# Editing an antibody Fv against a CGCGG family protein

The binder covered a surface of β-strands and adjoining loops on the CGCGG family rSAM-modified RiPP protein from Bacillales. This surface took in the acid-rich N-terminal segment, several aromatic and charged strand residues, and the cysteine- and glycine-rich loop. All structures and binding outcomes here were computed, not measured.

Target sequence: MHQDWSVDLEHNEYEYDKNLIIVDGIKAVEETAPGYYVNLVTASNFGNPDEYLTPLLIERFGKTIETKFIDQCGCGGYVLRVWKLK

Starting antibody Fv: VH: EVQLLESGGGLVQPGGSLRLSCAASGFTDDDYYDSWVRQAPGKGLEWVSSISSSGDYTYYADSVKGRFTISRDNSKNTLYLQMNSLRAEDTAVYYCARKIRLDRDTDREEIVWGQGTTVTVSS VL: QAVLTQPASLSASPGASASLTCTLRSGISIHKQNVYWYQQKPGSPPQYLLRYFSDSDKQQGSGVPSRFSGSKDASANAGILLISGLQSEDEADYYCMIVQRNSWVFGGGTKLTVL

A model of the two together, with the target as the first chain:
Amino acid sequence: MHQDWSVDLEHNEYEYDKNLIIVDGIKAVEETAPGYYVNLVTASNFGNPDEYLTPLLIERFGKTIETKFIDQCGCGGYVLRVWKLK
Amino acid sequence: EVQLLESGGGLVQPGGSLRLSCAASGFTDDDYYDSWVRQAPGKGLEWVSSISSSGDYTYYADSVKGRFTISRDNSKNTLYLQMNSLRAEDTAVYYCARKIRLDRDTDREEIVWGQGTTVTVSS
Amino acid sequence: QAVLTQPASLSASPGASASLTCTLRSGISIHKQNVYWYQQKPGSPPQYLLRYFSDSDKQQGSGVPSRFSGSKDASANAGILLISGLQSEDEADYYCMIVQRNSWVFGGGTKLTVL
């Protein structure tokens, strides 16, 4: 279980496989300890993760999470912050 | 007035044990976690261990894993660090710190530090 | 293991600005880290100054003067603490920190002298 952390979902195979971003994003949320968050840094070519990833996270985790789109970082990736609630 | 107060430091021989305490008072927030951070004489800050507010999740630096145990008693608002198999390199001022998330939406945080307690490991 | 590197010392004049760097070594990008800054005066515990993730996601600690600010230098993979309008009371040790997975990683600290 991880405290506040970030996971890189923007480079290599993630540039070409939105489904892999989704699968590994879900896994990263599962690995986040209650009371902490994970920044999901997603590939820029798929656009804002609020459009494709956030709905799936809410469907899977329900009221046990809160999400916030932070910004597009200077690295080009999109930063979606997901809090794992207690 | 929020406060963290460490106690239990002292002089101990190598191989000995000490238990540090950190008493918390005046806190009303429930979204936090606590850490021990040490500072050897003339040196920088070194993270030692963290514990969740429930006590269910504990984390240790590699340098202390297997020798130190972090715990808490929420009925007493007190954090503990049990230090066993002490070594000379464990000599430091030990601080407790509370990292509080005041608002998730803006990620407003406060980190409150205690005044420290001194541990000296010497023959 | 993540490593944060800070210069050991820095000097600047009263009224000037000081830029304290905190370089993240290895293959980890500073853009993906909250960078925390602490001030420590001799004989005292550290005090929280601020957190910087991005210009849209940053936070000043309670009671910390606005002349303290955070930023990042992407080309150097570094967090930056800027102290403007330096005062003699700003003479202190400054530490940066990130939370990496389940641990706090501190830089080695910079001693700021105001003279």
């Amino acid at each position: 279980m991880h405290q506040d952390w970030s996971v890189d979902l923007e480079h290599n195979e993630y540039e070409y496989d939105k489904n892999l971003i989704i699968v590994d994003g879900i896994k990263a949320v599962e690995e986040t300890a209650p009371g902490y968050y994970v920044n999901l840094v997603t590939a820029s070519n798929f656009g804002n993760p609020d459009e494709y990833l956030t709905p799936l996270l809410i469907e899977r985790f329900g009221k046990t999470i809160e999400t916030k789109f932070i910004d597009q970082c200077g690295c080009g990736g999109y930063v979606l912050r997901v809090w794992k609630l207690k | 007035e929020v406060q963290l107060l460490e106690s239990g430091g002292g002089l101990v021989q190598p191989g000995g044990s000490l238990r540090l305490s950190c008493a918390a008072s005046g806190f009303t927030d429930d979204d936090y976690y606590d850490s021990w951070v040490r500072q050897a004489p003339g040196k920088g800050l070194e993270w030692v261990s963290s514990i969740s507010s429930s006590g269910d999740y504990t984390y240790y630096a590699d340098s202390v894993k297997g020798r130190f145990t972090i715990s808490r008693d929420n009925s007493k608002n007190t954090l503990y660090l049990q230090m066993n198999s002490l070594r000379a390199e464990d000599t430091a001022v030990y601080y407790c710190a509370r990292k509080i998330r005041l608002d998730r939406d803006t990620d407003r945080e406060e980190i409150v530090w205690g005044q420290g307690t001194t541990v000296t490991v010497s023959s | 293991q993540a490593v944060l590197t800070q210069p050991a010392s820095l000097s600047a004049s009263p009224g000037a600005s000081a830029s304290l760097t905190c370089t993240l070594r290895s293959g980890i990008s500073i853009h993906k880290q909250n960078v925390y800054w602490y001030q420590q005066k001799p004989g005292s515990p550290p005090q929280y100054l601020l957190r910087y993730f991005s210009d849209s996601d940053k936070q000043q600690g309670s009671g910390v003067p606005s002349r303290f600010s955070g930023s990042k230098d992407a080309s150097a993979n570094a967090g930056i603490l800027l102290i403007s309008g330096l005062q003699s009371e700003d003479e202190a040790d400054y530490y940066c920190m990130i939370v990496q997975r389940n641990s706090w990683v501190f830089g080695g600290g910079t001693k700021l002298t105001v003279l």

Binder residues are marked HC (heavy chain) or LC (light chain), and unmarked residues belong to the target. Numbering runs sequentially along each chain and follows no antibody scheme. Each mutant was made from the running best, initially the starting Fv, and compared with it. Edits were carried forward only where stated.

## HC D31->E

The predicted affinity conferred by HC D31->E about equalled that of the running best. This CDR-H1 aspartate grazed G35, and the longer glutamate grazed L85 instead. Hydrogen bonds to Q3 and K86 disappeared elsewhere at no evident cost.

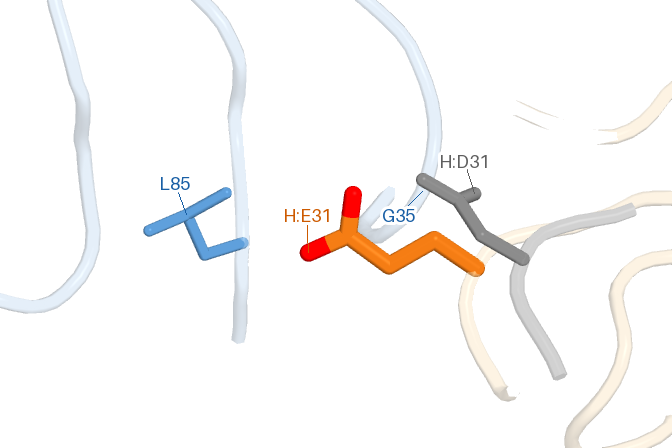
HC D31->E, with the old side chain gray, the new one orange, and target residues G35 and L85 blue. In every panel, a dashed line is a polar contact in that particular model; the text follows the consensus of the predictions, so the two can differ.

## HC I111->E

HC I111->E left the Fv a stronger predicted binder and was carried forward. Neither side chain at this CDR-H3 position held a steady target contact, so the benefit was probably indirect. HC S52 gained packing against Y36, and HC Y59 engaged M1 and H2, although other contacts were lost, including the salt bridge from HC K99 to D4.

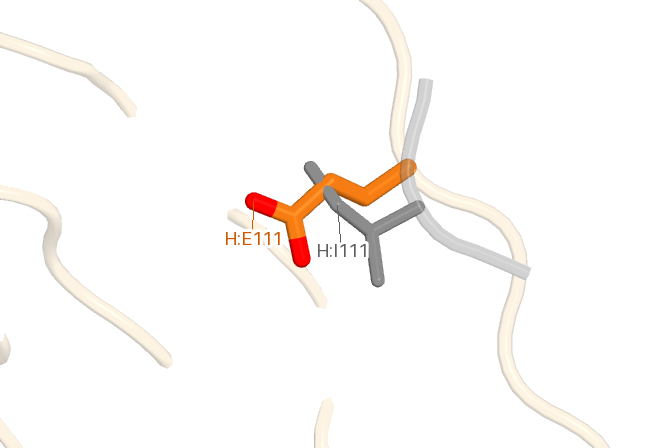
HC I111->E, with no target residue near enough to draw.

## LC S29->F

LC S29->F likely disfavored complex formation. Neither residue at this CDR-L1 position touched the target steadily. Nearby, LC H31 lost G74 and LC V99 lost Q3 and D4, suggesting that the bulky ring disturbed its neighbors in this pose.

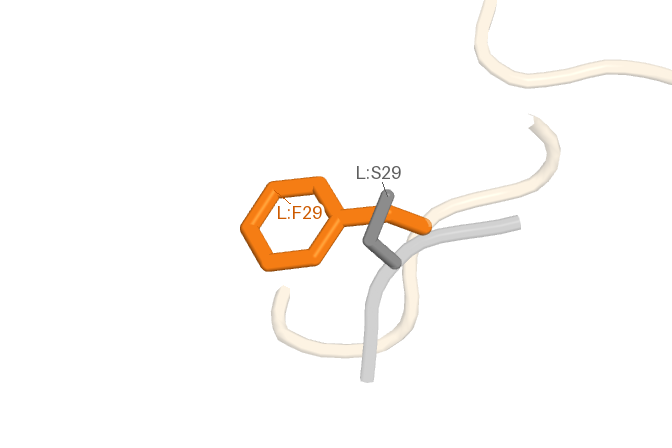
LC S29->F, with no target residue in drawing range.

## HC Y33->V and LC S29->F

The modelled affinity conferred by HC Y33->V with LC S29->F trailed far behind that of the running best. The CDR-H1 valine still met Y36 and LC F29 still lacked a partner, but HC S52 and HC Y59 lost contacts. Because LC S29->F alone had cost less, removing the tyrosine probably added harm, perhaps by depriving CDR-H2 of support.

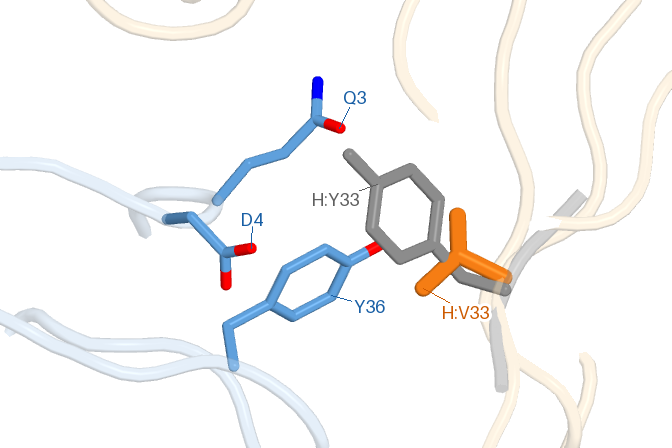
HC Y33->V beside Q3, D4 and Y36.

## HC S50->L and HC R104->V

HC S50->L with HC R104->V made the Fv a far weaker predicted binder. HC S50 in CDR-H2 had only brushed Q3, whereas HC R104 in CDR-H3 had formed a salt bridge with E66 and lain against W83 and L85. The mutant could not be placed reliably on the target, so lost charge pairing and crowding by leucine remained conjectures.

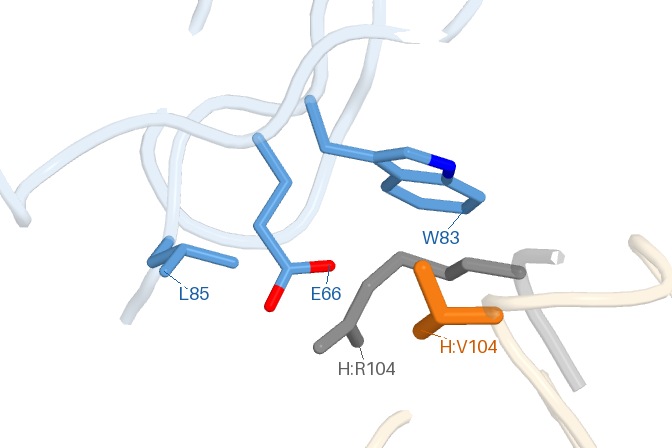
HC R104->V with E66, W83 and L85.

## LC K32->T

LC K32->T likely left complex formation little changed. Threonine gave up the CDR-L1 lysine's salt bridge to E10 and its contact with D8, but kept the backbone hydrogen bond to S6 and the packing against V41. The charge appeared dispensable, as it often is where water competes for a salt bridge.

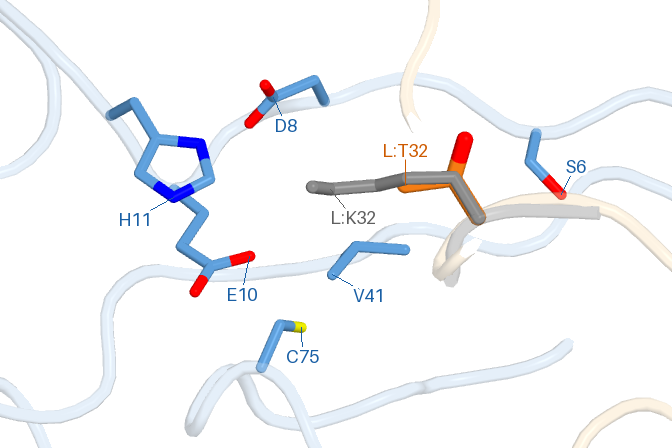
LC K32->T among S6, D8, E10 and V41.

## HC R104->M and LC S56->N

The computed affinity conferred by HC R104->M with LC S56->N fell below that of the running best. Methionine kept the contact with W83 but lost L85 and the E66 salt bridge. In CDR-L2, asparagine hydrogen-bonded to D71 just as serine had. The missing arginine was thus the likelier cause, though neither edit was tested alone.

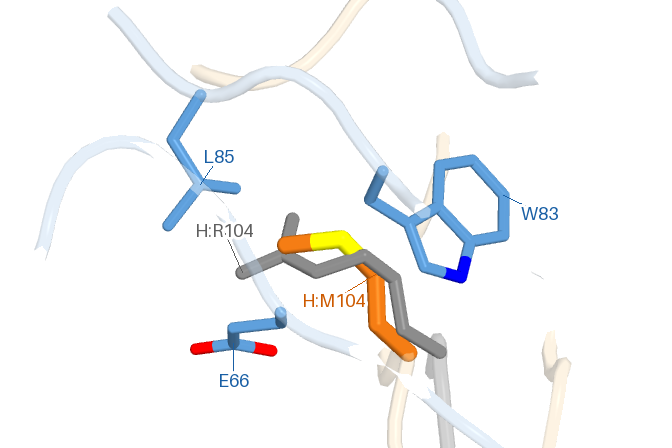
HC R104->M beside E66, W83 and L85.

## HC Y59->F

HC Y59->F left the Fv about as good a binder in the model. Without its hydroxyl, this CDR-H2 residue lost a hydrogen bond to the M1 backbone, but the ring still lay against H2, Q3 and Y36, and now against M1. Aromatic packing seemed sufficient here.

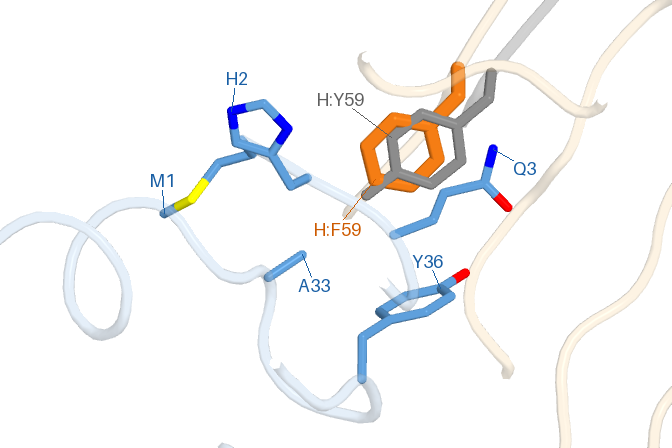
HC Y59->F among M1, H2, Q3 and Y36.

## LC K32->L

LC K32->L was predicted to leave complex formation essentially unaffected. Leucine lost the E10 salt bridge while retaining contact with D8 and V41 and the backbone hydrogen bond to S6. As with threonine, an uncharged side chain could apparently stand in for the lysine's aliphatic stem.

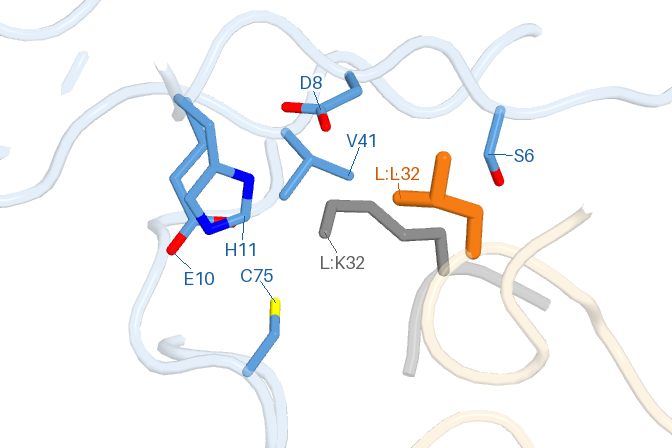
LC K32->L among S6, D8, E10 and V41.

## HC S52->D and HC E109->D

The expected affinity conferred by HC S52->D with HC E109->D trailed that of the running best. In CDR-H2, aspartate only skimmed Y36, where serine had packed. In CDR-H3, the shortened acid lost a marginal contact with Y37. A carboxylate beside an aromatic ring may have been costly to desolvate, but the two effects could not be separated.

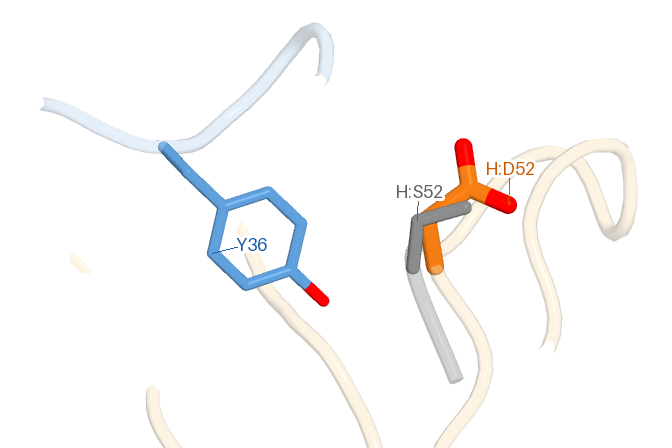
HC S52->D beside Y36.

## HC Y33->V and HC Y59->S

HC Y33->V with HC Y59->S left the Fv a much weaker predicted binder. Valine still touched Y36, but serine offered only a hydrogen bond to Q3, where tyrosine had engaged M1, H2, Q3 and Y36. Removing both rings probably left this patch poorly covered.

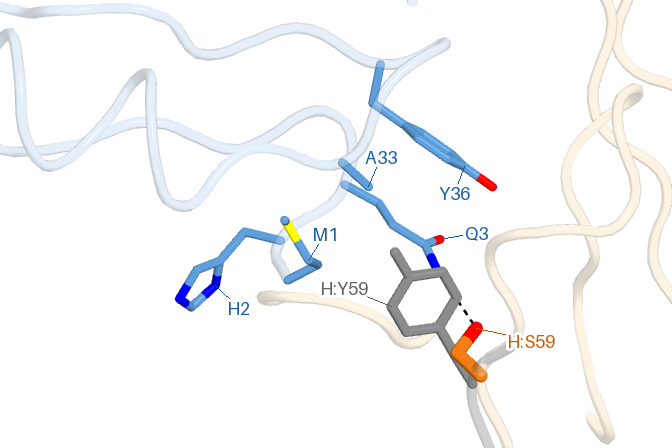
HC Y59->S with M1, H2, Q3 and Y36.

## LC F53->R

LC F53->R likely favored complex formation, and this mutant became the running best. The CDR-L2 phenylalanine had rested against V79. Arginine preserved that packing and added a salt bridge to D71, which also gained a hydrogen bond from LC S54. These gains apparently outweighed the nearby positive charge of R81.

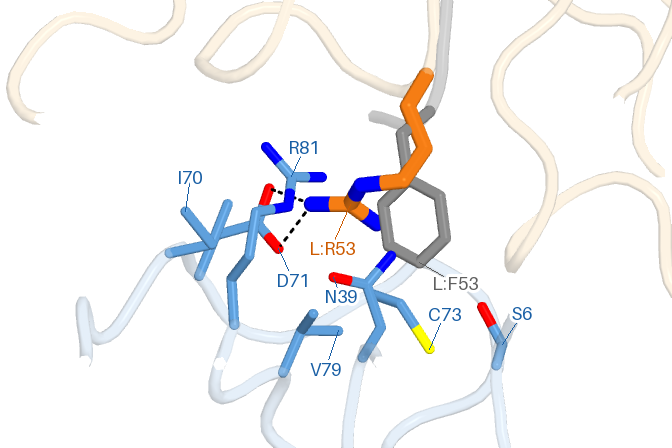
LC F53->R among D71, V79 and R81.

## HC R108->E

The predicted affinity conferred by HC R108->E roughly matched that of the running best. Neither residue at this CDR-H3 position made a lasting target contact, which may explain why even a charge reversal was tolerated.

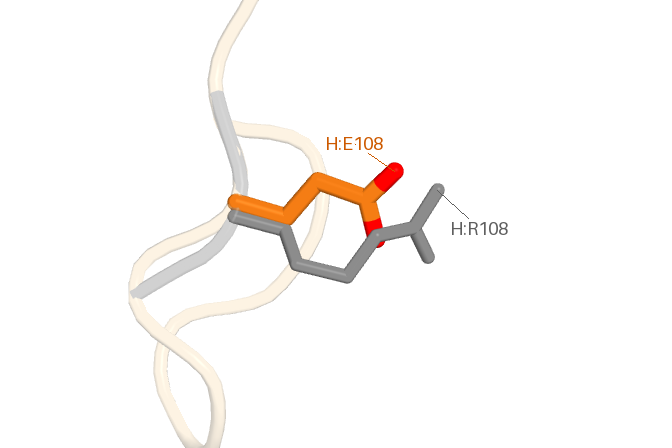
HC R108->E, with no target residue close enough to show.

## HC Y59->T and LC N34->Y

HC Y59->T with LC N34->Y made the Fv a weaker binder in the model. Threonine engaged only Q3, giving up M1, H2 and Y36. In CDR-L1, tyrosine replaced a hydrogen bond to Y37 with packing and bonded to N39 and R81. The lost ring at HC 59 may have outweighed these additions, although either edit could have been responsible.

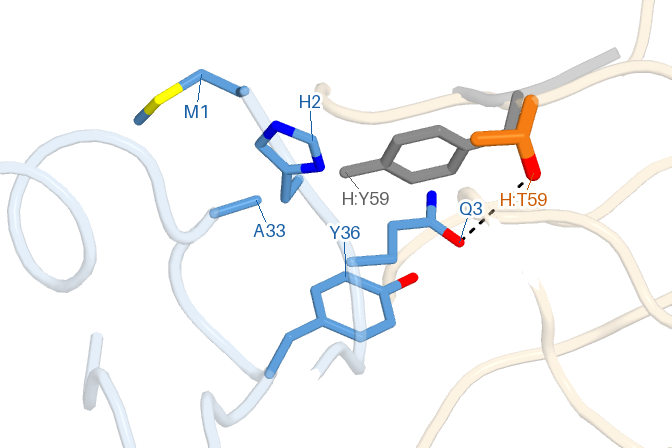
HC Y59->T with M1, H2, Q3 and Y36.

## LC K32->F and LC D57->L

LC K32->F with LC D57->L was predicted to disfavor complex formation strongly. LC K32 had paired with D8 and E10, while LC D57 in CDR-L2 had paired with R81 and touched I70. No dependable structure emerged for the mutant. Earlier tolerance of uncharged residues at LC 32 cast suspicion on the lost aspartate, but phenylalanine might also have been too bulky.

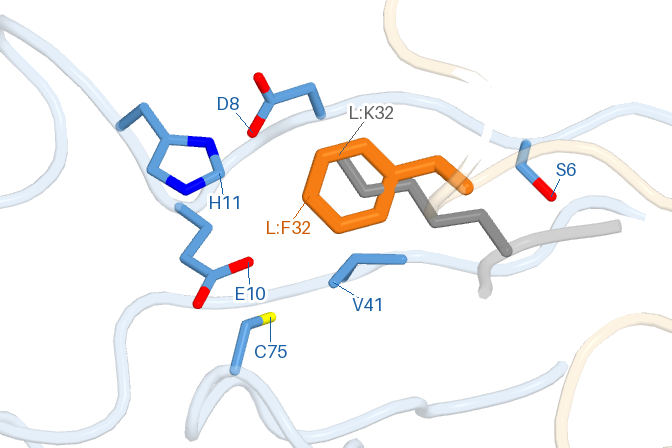
LC K32->F with S6, D8, E10 and V41.

## LC D57->E and LC N102->H

The computed affinity conferred by LC D57->E with LC N102->H fell far short of that of the running best. Glutamate retained the contacts with I70 and R81, while the CDR-L3 histidine traded a hydrogen bond to H2 for packing against Q3. These local changes hardly explained so large a drop, though HC packing against Y36 and L85 was also reduced.

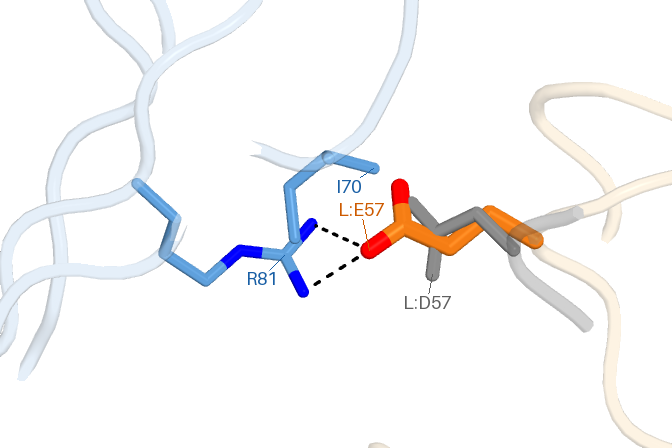
LC D57->E beside I70 and R81.

## HC K99->W and LC S29->F

HC K99->W with LC S29->F left the Fv a stronger predicted binder, and both edits were carried forward. Neither old residue had a steady contact in the running best. The pose shifted, with the CDR-H3 tryptophan lying against M1, H2 and Y36 and hydrogen-bonding to H2, while LC F29 reached H11. HC E109 and HC E111 also gained hydrogen bonds to H2. LC S29->F alone had been unfavorable, which pointed toward the tryptophan, but that test used an earlier background and could not settle the credit.

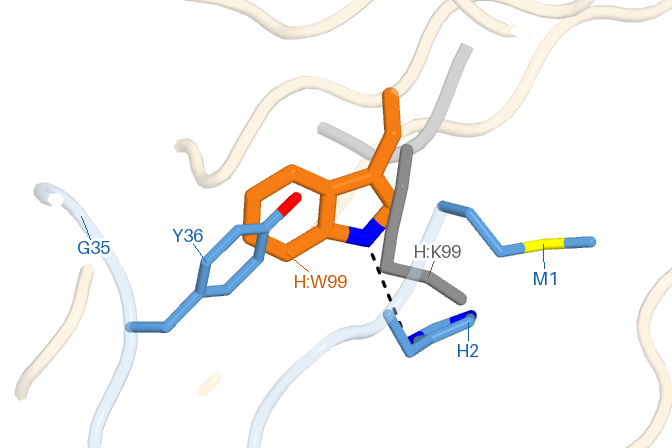
HC K99->W among M1, H2, G35 and Y36, with the old binder laid onto the new pose.

## HC W99->F and HC R104->D

HC W99->F with HC R104->D likely disfavored complex formation by a wide margin. Phenylalanine, smaller and lacking the indole NH, held none of the tryptophan's contacts. Aspartate lost W83 and merely brushed E66, bringing a like charge to the arginine's former partner. Both changes plausibly contributed.

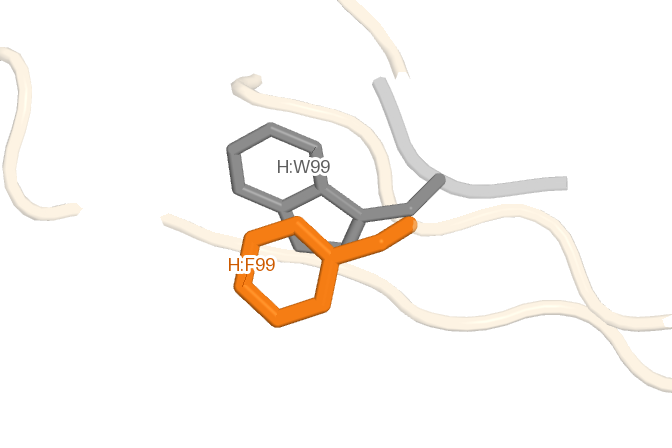
HC W99->F, with the old binder laid onto the new pose and no target residue near enough to draw.

## The design with HC K99->W, HC I111->E, LC S29->F and LC F53->R

The best design overall carried these four edits. It was predicted to bind far better than the starting Fv, and its interface was modelled with confidence.

Final sequence: VH: EVQLLESGGGLVQPGGSLRLSCAASGFTDDDYYDSWVRQAPGKGLEWVSSISSSGDYTYYADSVKGRFTISRDNSKNTLYLQMNSLRAEDTAVYYCARWIRLDRDTDREEEVWGQGTTVTVSS VL: QAVLTQPASLSASPGASASLTCTLRSGIFIHKQNVYWYQQKPGSPPQYLLRYRSDSDKQQGSGVPSRFSGSKDASANAGILLISGLQSEDEADYYCMIVQRNSWVFGGGTKLTVL

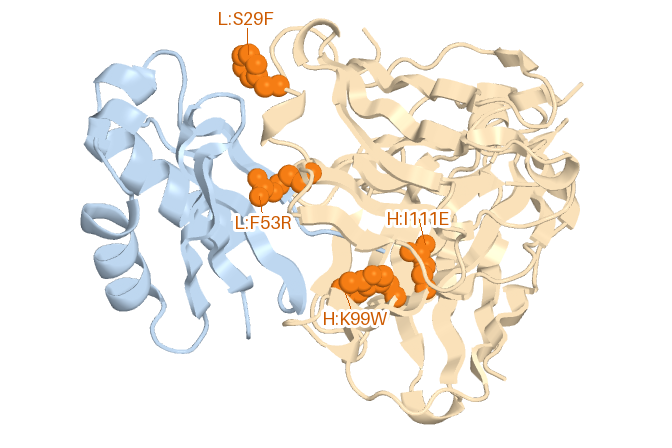
The final complex, with the target pale blue, the binder pale orange, and side chains that differ from the start as orange spheres.

## What the predictions favored

The predictions favored enclosing the target's N-terminus in aromatic side chains with polar partners nearby. HC W99 and LC W104 covered M1 and H2, while HC E109 and HC E111 hydrogen-bonded to H2. Tyrosine at HC 33 suited the neighboring Y36. Before the pose shifted, either tyrosine or phenylalanine served at HC 59, whereas LC F29 found a partner only after the shift.

Along the strands, the favored design matched charges locally: arginine at LC 53 for D71, arginine at HC 104 for E66 and the W83 ring, and aspartate at LC 57 for R81. LC 32 was more permissive, with lysine, threonine and leucine all keeping the S6 backbone bond and V41 packing.

The predictions argued against shrinking the rings at HC 33, HC 59 or HC 99, replacing HC R104 or LC D57, and placing an acid at HC 52. These cautions came from paired edits, so they were less certain for any single position than for the combinations tested.